# A nanobody against a Macrococcus protein phosphatase 2C domain

The target is a protein phosphatase 2C domain-containing protein from Macrococcus, possibly one domain of it: MITSVLAQGVGIMNEDAVVMNEAANIYGVIDGVTSLKGILIDNITPGKRAADAVKASFEQVDNSITLNNATELANASIQTEMEALNIAINHPKDRFQCCHAVVKLHDNIADYTSSADCVIYTITKDNKVNQIVPDYSKKNESDRVRYWQDKYPGVYESDILPEEMIEAIDNAKSTANIPGGYSVMNGDVNFNQSYNRGQFDITNLSHILMTTDGFFDIERLGFEKFVQKFIHDGLDAMLDYMITKELEDIEKIHYPRVKLHDDKAAVLITF

The starting binder is a nanobody (VHH) of 113 residues: QVQLQESGGGLVQAGGSLRLSCAASGNILGTDFIGWYRQAPGKEREFVAAITSGDRAYYADSVKGRFTISRDNAKNTVYLQMNSLKPEDTAVYYCASLQLGYWGQGTQVTVSS

Predicted starting complex, target first:
């Protein structure tokens, strides 16, 4: 049984997506990268365009494709979209971008691919939780928010960013898909050498859970208890839990973060 | 620029009821997450209730079963019905548009024992 949840955060549109391809047994989540400039192209954000292109690509393949090839096809679909829209690319940040976590089920094996901050958990029949791809992205976000707010009070509520902060963001984004950098689906062929990939045995698993970073351990329960709560409560109740806890932390003091509510996506496979 | 105006506060005996109103100067109540927060003297501001554009309501544990948030889009107004009031509910109540970051001026609620 496969369930999913998808919810928009405080942004102008939902840049998260879910992949549901029963014919190819490919399932997962996509996290479109939010643009700082708020630019719309035919009334759609770059992040949503990337997420929608990748979703469509994963959902159009049949069972004969390998997941690695499906992932690289999905990345290429972003390049095709940018070319069709005549997007000028002078810096990696100009590209449409998204992150992903997907699995392909076959026999007693799950193949996986992922990028950046989307997460894959497995849960055994005896209720043990394992992180297939560890995720520190939300803690790193909290550390960055704390650093910049300390240095420039009120910066996240300002329309104007300090030059030092702009330079730091540009330098970080220049490392997309290069050694020592981060992996992101952005249409660049360099992605094909940078994404996470592998496989795991599903014989002893009760569940696979994939989430975007809109689901995070806001109460610091520990990832085992946090994931077990997903399994016990179900996706809809976990969505309500996250939103309520975020509303209770409106000043973002308990868990420093950029947005009050980020877009949220999860896929839960129950064996 | 949008302005939010709270009304309906006042003095009430414990066990009583009040209904707060939040009127908006623009058509923002169809946006996501309109909410009520409260602040008692010497305490941090705390979440009370919120309602989405799809009429899904969220409540703090301390008010569940006693308070009800609702919306009337025709009047561009969000309501907080507060029943079974306790002295601990004494605070200034603020209406907020969480997506847009706008806050009202607040309305005082005082619950006498």
């Amino acid at each position: 049984m496969i369930t999913s949840v998808l919810a928009q955060g405080v942004g102008i549109m939902n840049e998260d997506a879910v992949v549901m391809n029963e014919a190819a047994n490919i399932y997962g989540v996509i996290d479109g990268v939010t643009s700082l400039k708020g630019i719309l192209i035919d009334n759609i954000t770059p992040g949503k365009r990337a997420a929608d292109a990748v979703k469509a690509s994963f959902e159009q393949v049949d069972n004969s494709i390998t997941l690695n090839n499906a992932t690289e096809l999905a990345n290429a679909s972003i390049q095709t979209e940018m070319e069709a829209l005549n997007i000028a690319i002078n810096h990696p940040k100009d590209r449409f971008q998204c992150c992903h976590a997907v699995v392909k089920l076959h026999d007693n094996i799950a193949d996986y691919t992922s990028s950046a901050d989307c997460v894959i958990y497995t849960i055994t029949k005896d209720n043990k939780v394992n992180q297939i791809v560890p995720d520190y992205s939300k803690k790193n976000e909290s550390d960055r928010v704390r650093y910049w707010q300390d240095k420039y009070p009120g910066v996240y509520e300002s329309d104007i960013l300090p030059e030092e902060m702009i330079e730091a963001i540009d330098n970080a984004k220049s490392t997309a898909n290069i050694p020592g950098g981060y992996s992101v689906m952005n249409g660049d062929v360099n992605f094909n050498q940078s994404y996470n990939r592998g496989q795991f045995d599903i014989t002893n698993l009760s569940h696979i859970l994939m989430t975007t970073d809109g689901f995070f351990d806001i109460e610091r329960l520990g990832f085992e208890k946090f994931v077990q709560k997903f399994i016990h409560d179900g996706l809809d109740a976990m969505l309500d839990y996250m939103i309520t806890k975020e509303l209770e932390d409106i000043e973002k003091i308990h868990y420093p973060r950029v947005k009050l509510h980020d877009d949220k996506a999860a896929v839960l496979i129950t064996f | 620029q949008v302005q939010l105006q709270e009304s309906g506060g006042g003095l009430v005996q414990a066990g009583g009821s009040l209904r707060l109103s939040c009127a908006a100067s623009g058509n923002i109540l169809g946006t996501d997450f309109i909410g009520w927060y409260r602040q008692a003297p010497g305490k941090e501001r705390e979440f009370v209730a919120a309602i989405t554009s799809g009429d899904r309501a969220y409540y703090a544990d301390s008010v569940k079963g006693r308070f009800t948030i609702s919306r009337d889009n025709a009047k561009n107004t969000v309501y907080l019905q507060m029943n079974s009031l306790k002295p601990e509910d004494t605070a200034v109540y603020y209406c907020a548009s969480l997506q847009l970051g706008y806050w009202g001026q607040g309305t005082q609620v005082t619950v006498s024992s």

The site combines a helical stretch of the target (D236, L239, D240, I243, T244, L247 and E248) with the loop residues V10, I250, E251, L260 and H261. It offers both hydrophobic surface and acidic side chains. Numbering runs sequentially along each chain and follows no antibody scheme.

All three of the nanobody's CDR loops meet this site, as does its framework. There, Y37 hydrogen-bonds to the backbone of the target's L247, R45 forms a salt bridge with E251, F47 lies against L247 and E248, and Y37 and W103 both rest on I250.

The structures and binding effects described here, however plausible, are computed and have not been measured. Each mutant is built on the best design so far, the incumbent, and compared with it.

## 1. What does I34V do in CDR1?

The nanobody's I34 has no steady contact with the target, and valine shortens it by one carbon. The mutant ranks about level with the starting design, which remains the incumbent. V34 also stays off the target, while the binder's L98 loses its contact with the target's I250. Such a conservative change away from the interface seems to matter little.

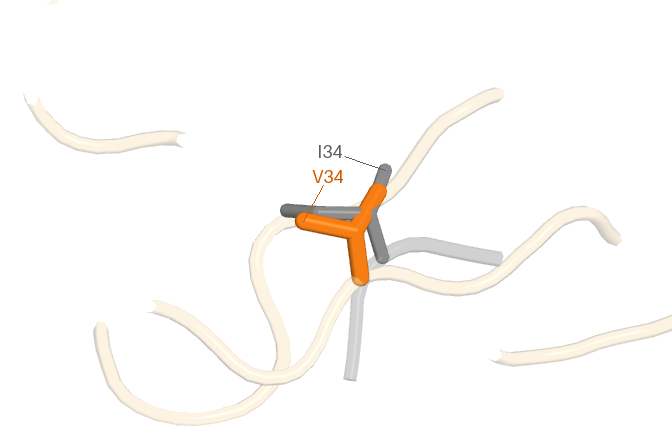
I34V, with no target residue near enough to draw; in the close-ups, old side chains are gray, new ones orange and target residues blue. Throughout, dashed lines are the polar contacts of just the one model drawn; the text follows the consensus of the predictions, so the two can differ.

## 2. How does Y58R fare in CDR2?

The binder's Y58 lies against D240, I243 and L247 on the target's helix. Exchanging it for arginine gives a predicted loss, and the mutation is dropped. The mutant cannot be placed on the target with confidence, so its contacts are unknown. Arginine might in principle pair with D240, but it probably makes a poor substitute for a broad ring over isoleucine and leucine.

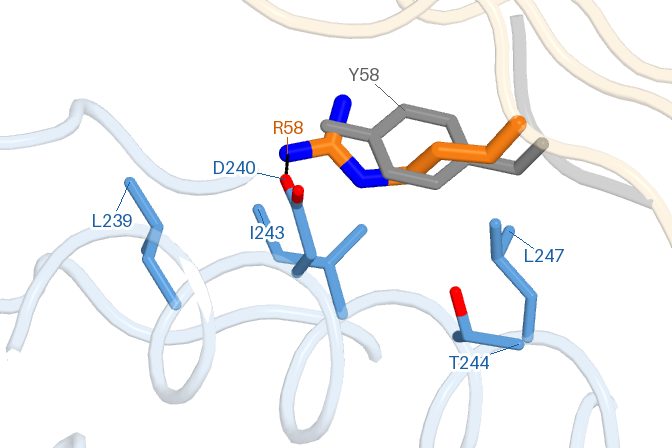
Y58R beside the target's L239, D240, I243, T244 and L247.

## 3. What follows from F33N?

F33, in the binder's CDR1, presses against the target's I243 and H261. With the small, polar asparagine in its place, the nanobody is expected to be a weaker binder, so F33 stays. No reliable bound arrangement emerges. One possible reason is that asparagine is too short to reach the surface the ring covers.

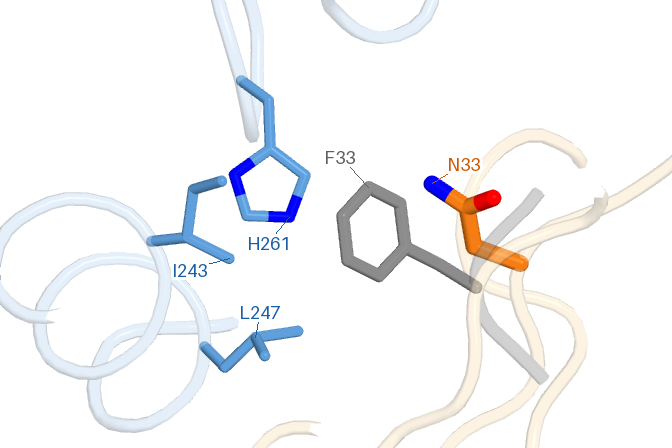
F33N with the target's I243, L247 and H261.

## 4. And what about F33H?

Here the same phenylalanine, which touches I243 and H261, becomes a smaller and more polar ring. The prediction is essentially unchanged, and the incumbent stands. H33 only grazes the target's Q8, G9 and H261, and the binder's L98 slips off I250. Position 33 apparently tolerates polarity, perhaps provided the side chain can still reach H261.

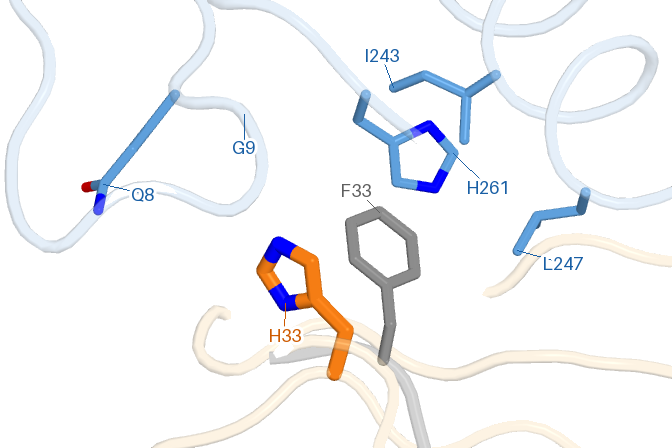
F33H with the target's Q8, G9, I243, L247 and H261.

## 5. What do T31G and F33E do together?

Both mutations are in CDR1, where T31 has no lasting target contact and F33 rests on I243 and H261. The mutant scores above the incumbent and replaces it, carrying both forward. G31 stays clear of the target, while E33 forms a hydrogen bond with H261. A carboxylate is a natural partner for histidine, and glutamate reaches farther than asparagine. That bond may explain the predicted gain, but glycine could also alter the loop's shape, and the effects cannot be separated.

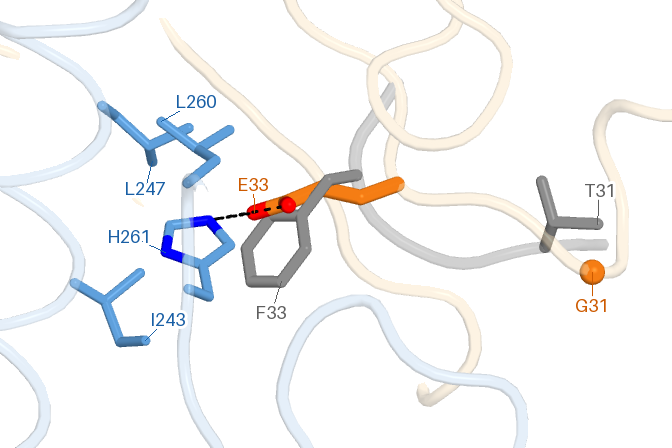
F33E and T31G, shown with the target's I243, L247, L260 and H261.

## 6. How does R56Y compare?

R56, in the binder's CDR2, forms a salt bridge with the target's D240. With tyrosine there, the mutant is predicted to bind more weakly and is set aside. Y56 makes no steady contact with the target. The likely cost is the positive charge, which suits a part of the helix bearing both D236 and D240.

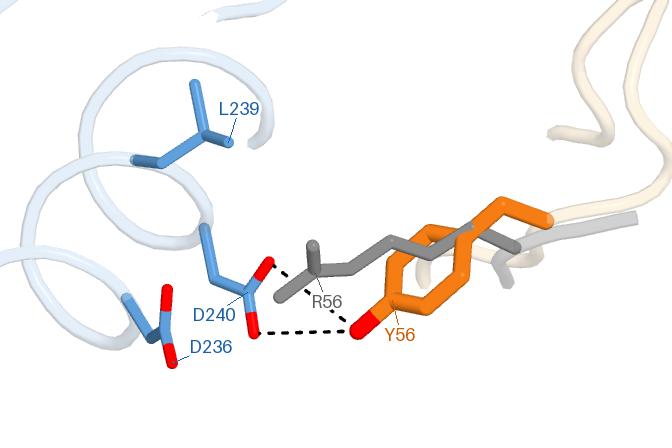
R56Y near the target's D236, L239 and D240.

## 7. What comes of T52D?

The binder's T52, also in CDR2, has no persistent contact with the target. Aspartate brings a predicted gain, and this mutant becomes the incumbent. D52 does not engage the target either, so the contacts offer no explanation. An effect on the loop's own shape is conceivable.

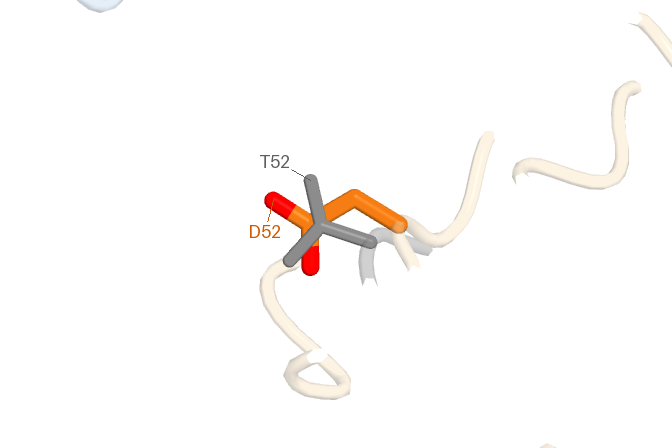
T52D, with no target residue close enough to appear.

## 8. What happens with Q99K in CDR3?

In the incumbent, the binder's Q99 leans on the target's V10. The lysine mutant ranks better, and K99 is carried forward. It merely brushes V10 and G11 and forms no salt bridge. Extra positive charge could suit a site rich in acidic residues, but the contacts themselves do not account for the result.

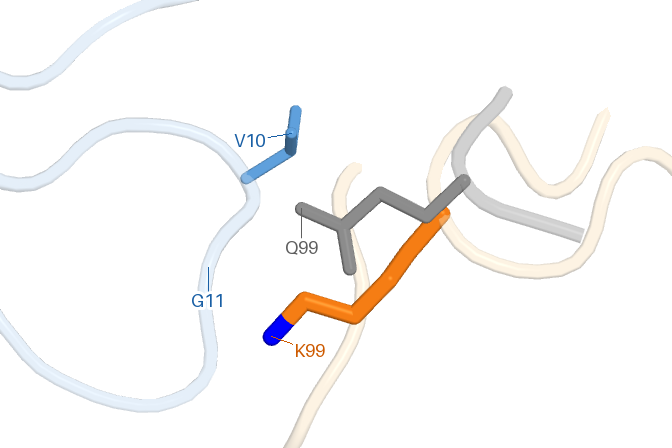
Q99K next to the target's V10 and G11.

## 9. What is the effect of R56G?

Glycine removes the whole side chain with which the binder's R56 pairs with the target's D240. The predicted loss is large, and arginine is retained. G56 has no steady hold on the target. Like tyrosine, it lacks the charge for a salt bridge, and it may also loosen CDR2, which could explain the steeper fall.

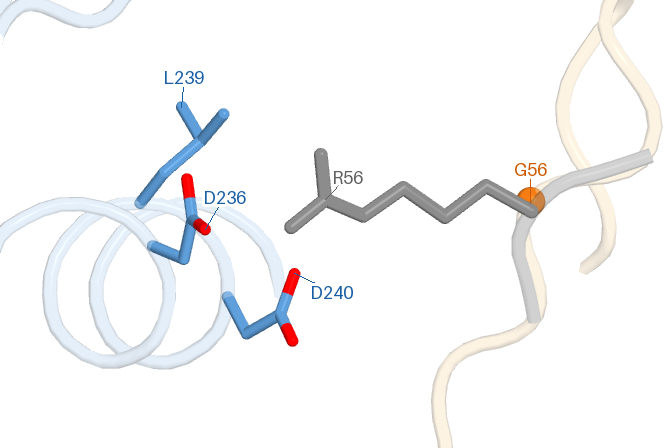
R56G with the target's D236, L239 and D240.

## 10. How do I34V, L100H and G101N fare as a set?

The binder's I34 in CDR1 and its L100 and G101 in CDR3 all lack steady target contacts. The triple mutant is predicted to bind more tightly and takes over as the incumbent, with all three mutations kept. None of the new residues engages the target, leaving the reason unclear. I34V alone makes little difference in the starting design, which hints at the CDR3 pair, but the background has since changed and neither of those is tested alone.

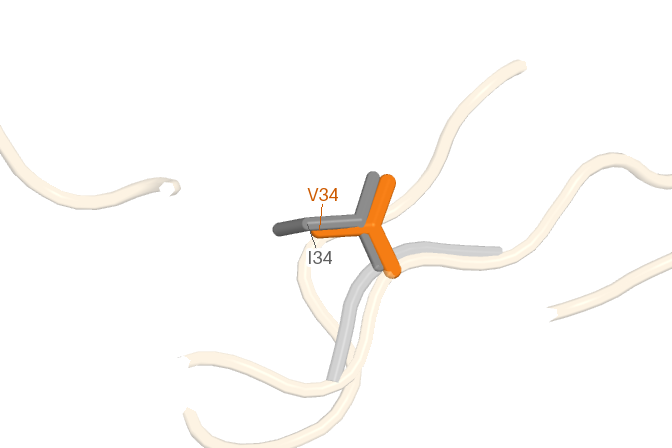
I34V, one of this mutant's changes, with no target residue in drawing range.

## 11. What does pairing Y59V with L98F do?

The binder's Y59, in CDR2, just grazes the target's T244, while L98, in CDR3, sits against I250. This mutant scores below the incumbent, and neither mutation is kept. V59 loses touch with the target, whereas F98 spreads across L247, I250 and L260. Wider hydrophobic contact therefore does not guarantee a better prediction. The larger ring may fit awkwardly, or valine may support CDR2 less well than tyrosine.

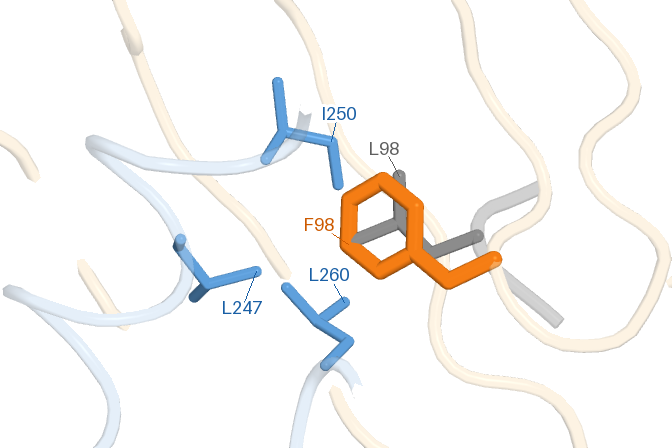
L98F with the target's L247, I250 and L260.

## 12. What about Y58A with Y59D?

These neighboring CDR2 tyrosines play different parts: Y58 covers the target's D240, I243 and L247, and Y59 lightly touches T244. The double mutant ranks far worse and is discarded. A58 only skims I243, T244 and L247, D59 still grazes T244, and the binder's L98 comes away from I250. A methyl group probably cannot cover the helix as the ring does, although a new negative charge facing an acidic site may share the blame.

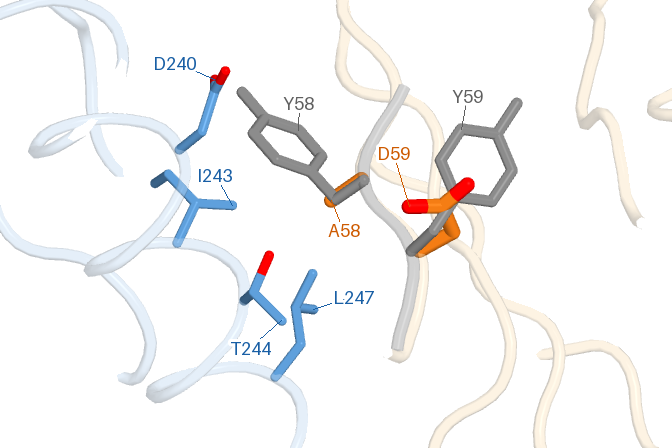
Y58A and Y59D, shown with the target's D240, I243, T244 and L247.

## 13. Does I28S make a difference?

The binder's I28 is a hydrophobic CDR1 residue with no stable contact with the target. With serine in its place, the mutant scores about the same as the incumbent, which is retained. S28 likewise stays off the target, suggesting that the interface asks little of this position.

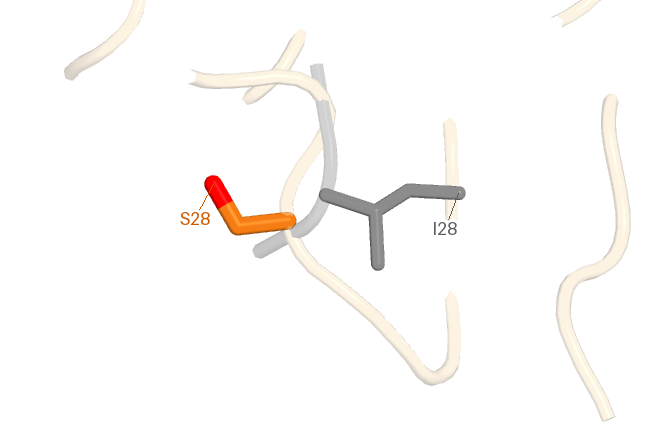
I28S, with no target residue near enough to be shown.

## 14. How do R56S and Y58T act together?

Small hydroxyl-bearing residues replace the binder's R56, which is salt-bridged to the target's D240, and Y58, which lies on D240, I243 and L247. The mutant is expected to be a much weaker binder, and both mutations are dropped. S56 makes no steady contact, T58 settles against T244 and L247, and the binder's E33 no longer packs against H261. Neither new residue holds D240, and position 58 leaves I243. Both changes plausibly hurt, though their shares are unknown.

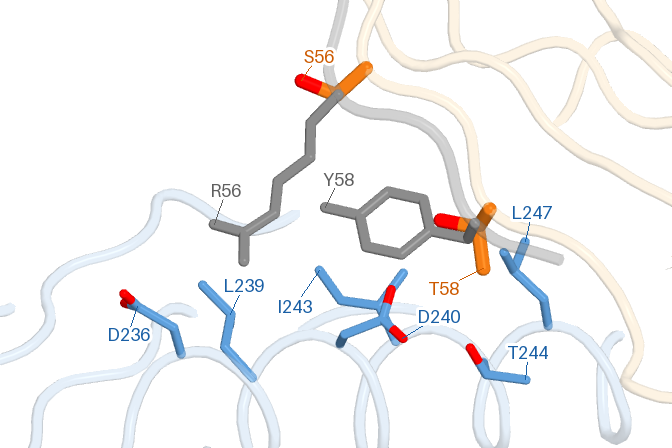
Y58T and R56S, with the target's D236, L239, D240, I243, T244 and L247.

## 15. What does Y59F change?

This mutation removes only the hydroxyl from the binder's Y59, which has a glancing contact with the target's T244. There is no clear predicted gain or loss, so the incumbent keeps its tyrosine. F59 grazes T244 in the same way. The hydroxyl appears dispensable, though this does not tell us whether the ring is needed.

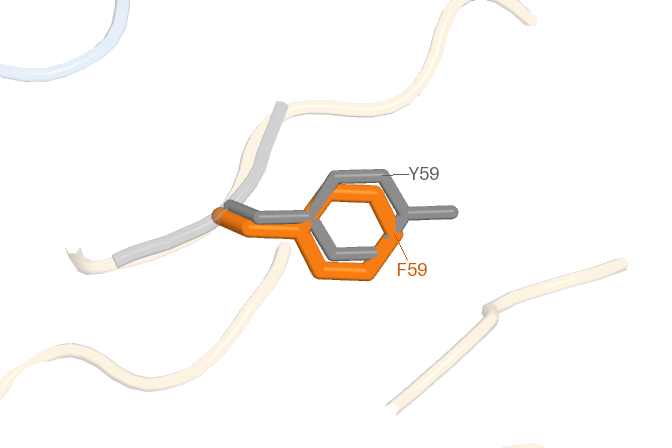
Y59F, with no target residue close enough to draw.

## 16. How does R56Y fare in the present incumbent?

The binder has acquired several mutations since tyrosine was first tried here, but R56 still forms its salt bridge with the target's D240. The mutant again ranks worse, and R56 stays. This time Y56 both hydrogen-bonds to D240 and packs against it. Even a neutral side chain that reaches the aspartate seems unable to match a positively charged one.

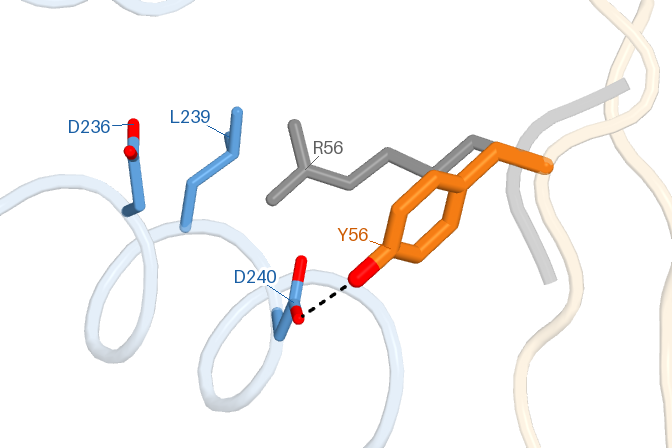
R56Y in the newer background, with the target's D236, L239 and D240.

## 17. What results from A50P with Y58L?

In the binder's CDR2, A50 nestles against the target's L247, and Y58 spans D240, I243 and L247. The mutant scores far below the incumbent and is not kept. Its position on the target is too uncertain to assign contacts. Proline may distort the backbone at the start of CDR2, and leucine, though hydrophobic, lacks tyrosine's flat ring. Either or both could be responsible.

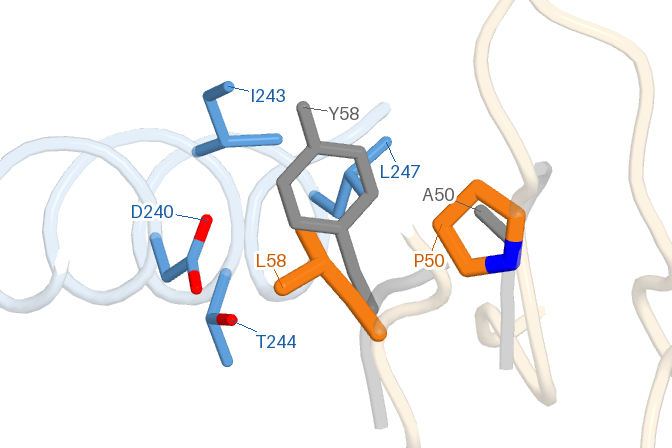
Y58L and A50P, shown with the target's D240, I243, T244 and L247.

## Which design ranks best overall?

Mutant 10 does, carrying T31G, F33E, I34V, T52D, Q99K, L100H and G101N: QVQLQESGGGLVQAGGSLRLSCAASGNILGGDEVGWYRQAPGKEREFVAAIDSGDRAYYADSVKGRFTISRDNAKNTVYLQMNSLKPEDTAVYYCASLKHNYWGQGTQVTVSS

It shows a large predicted gain over the starting design, and its interface is modelled with confidence.

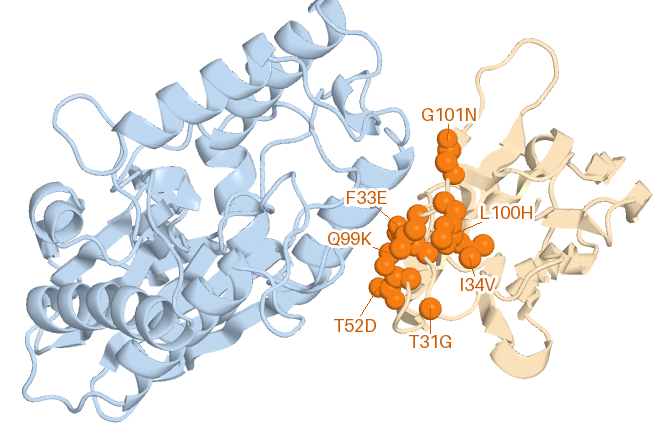
The whole final complex, with the target in pale blue, the binder in pale orange and the side chains that differ from the start as orange spheres.

## What does this target want from a binder?

The predictions favor a positive charge at binder position 56, facing the target's D240, and a broad aromatic side chain at 58, across D240, I243 and L247. Every mutant that replaces R56 or Y58 ranks worse, although most changes at 58 come with a second mutation. At 33, they favor a side chain that reaches the target's H261: the best design uses a hydrogen-bonding glutamate, introduced together with G31.

The rest of the modelled interface is largely hydrophobic. The binder's F47 and small A50 meet the target's L247, while Y37, L98 and W103 gather on I250. Y37 also hydrogen-bonds to the L247 backbone, and R45 pairs with E251. These framework residues are never mutated, so their importance is inferred from contacts alone.

The predictions also favor D52, K99 and the V34, H100 and N101 set, for reasons the contacts leave open. They argue against a neutral residue at 56, losing the ring at 58, asparagine at 33, and the combinations of P50 with L58 and of V59 with F98.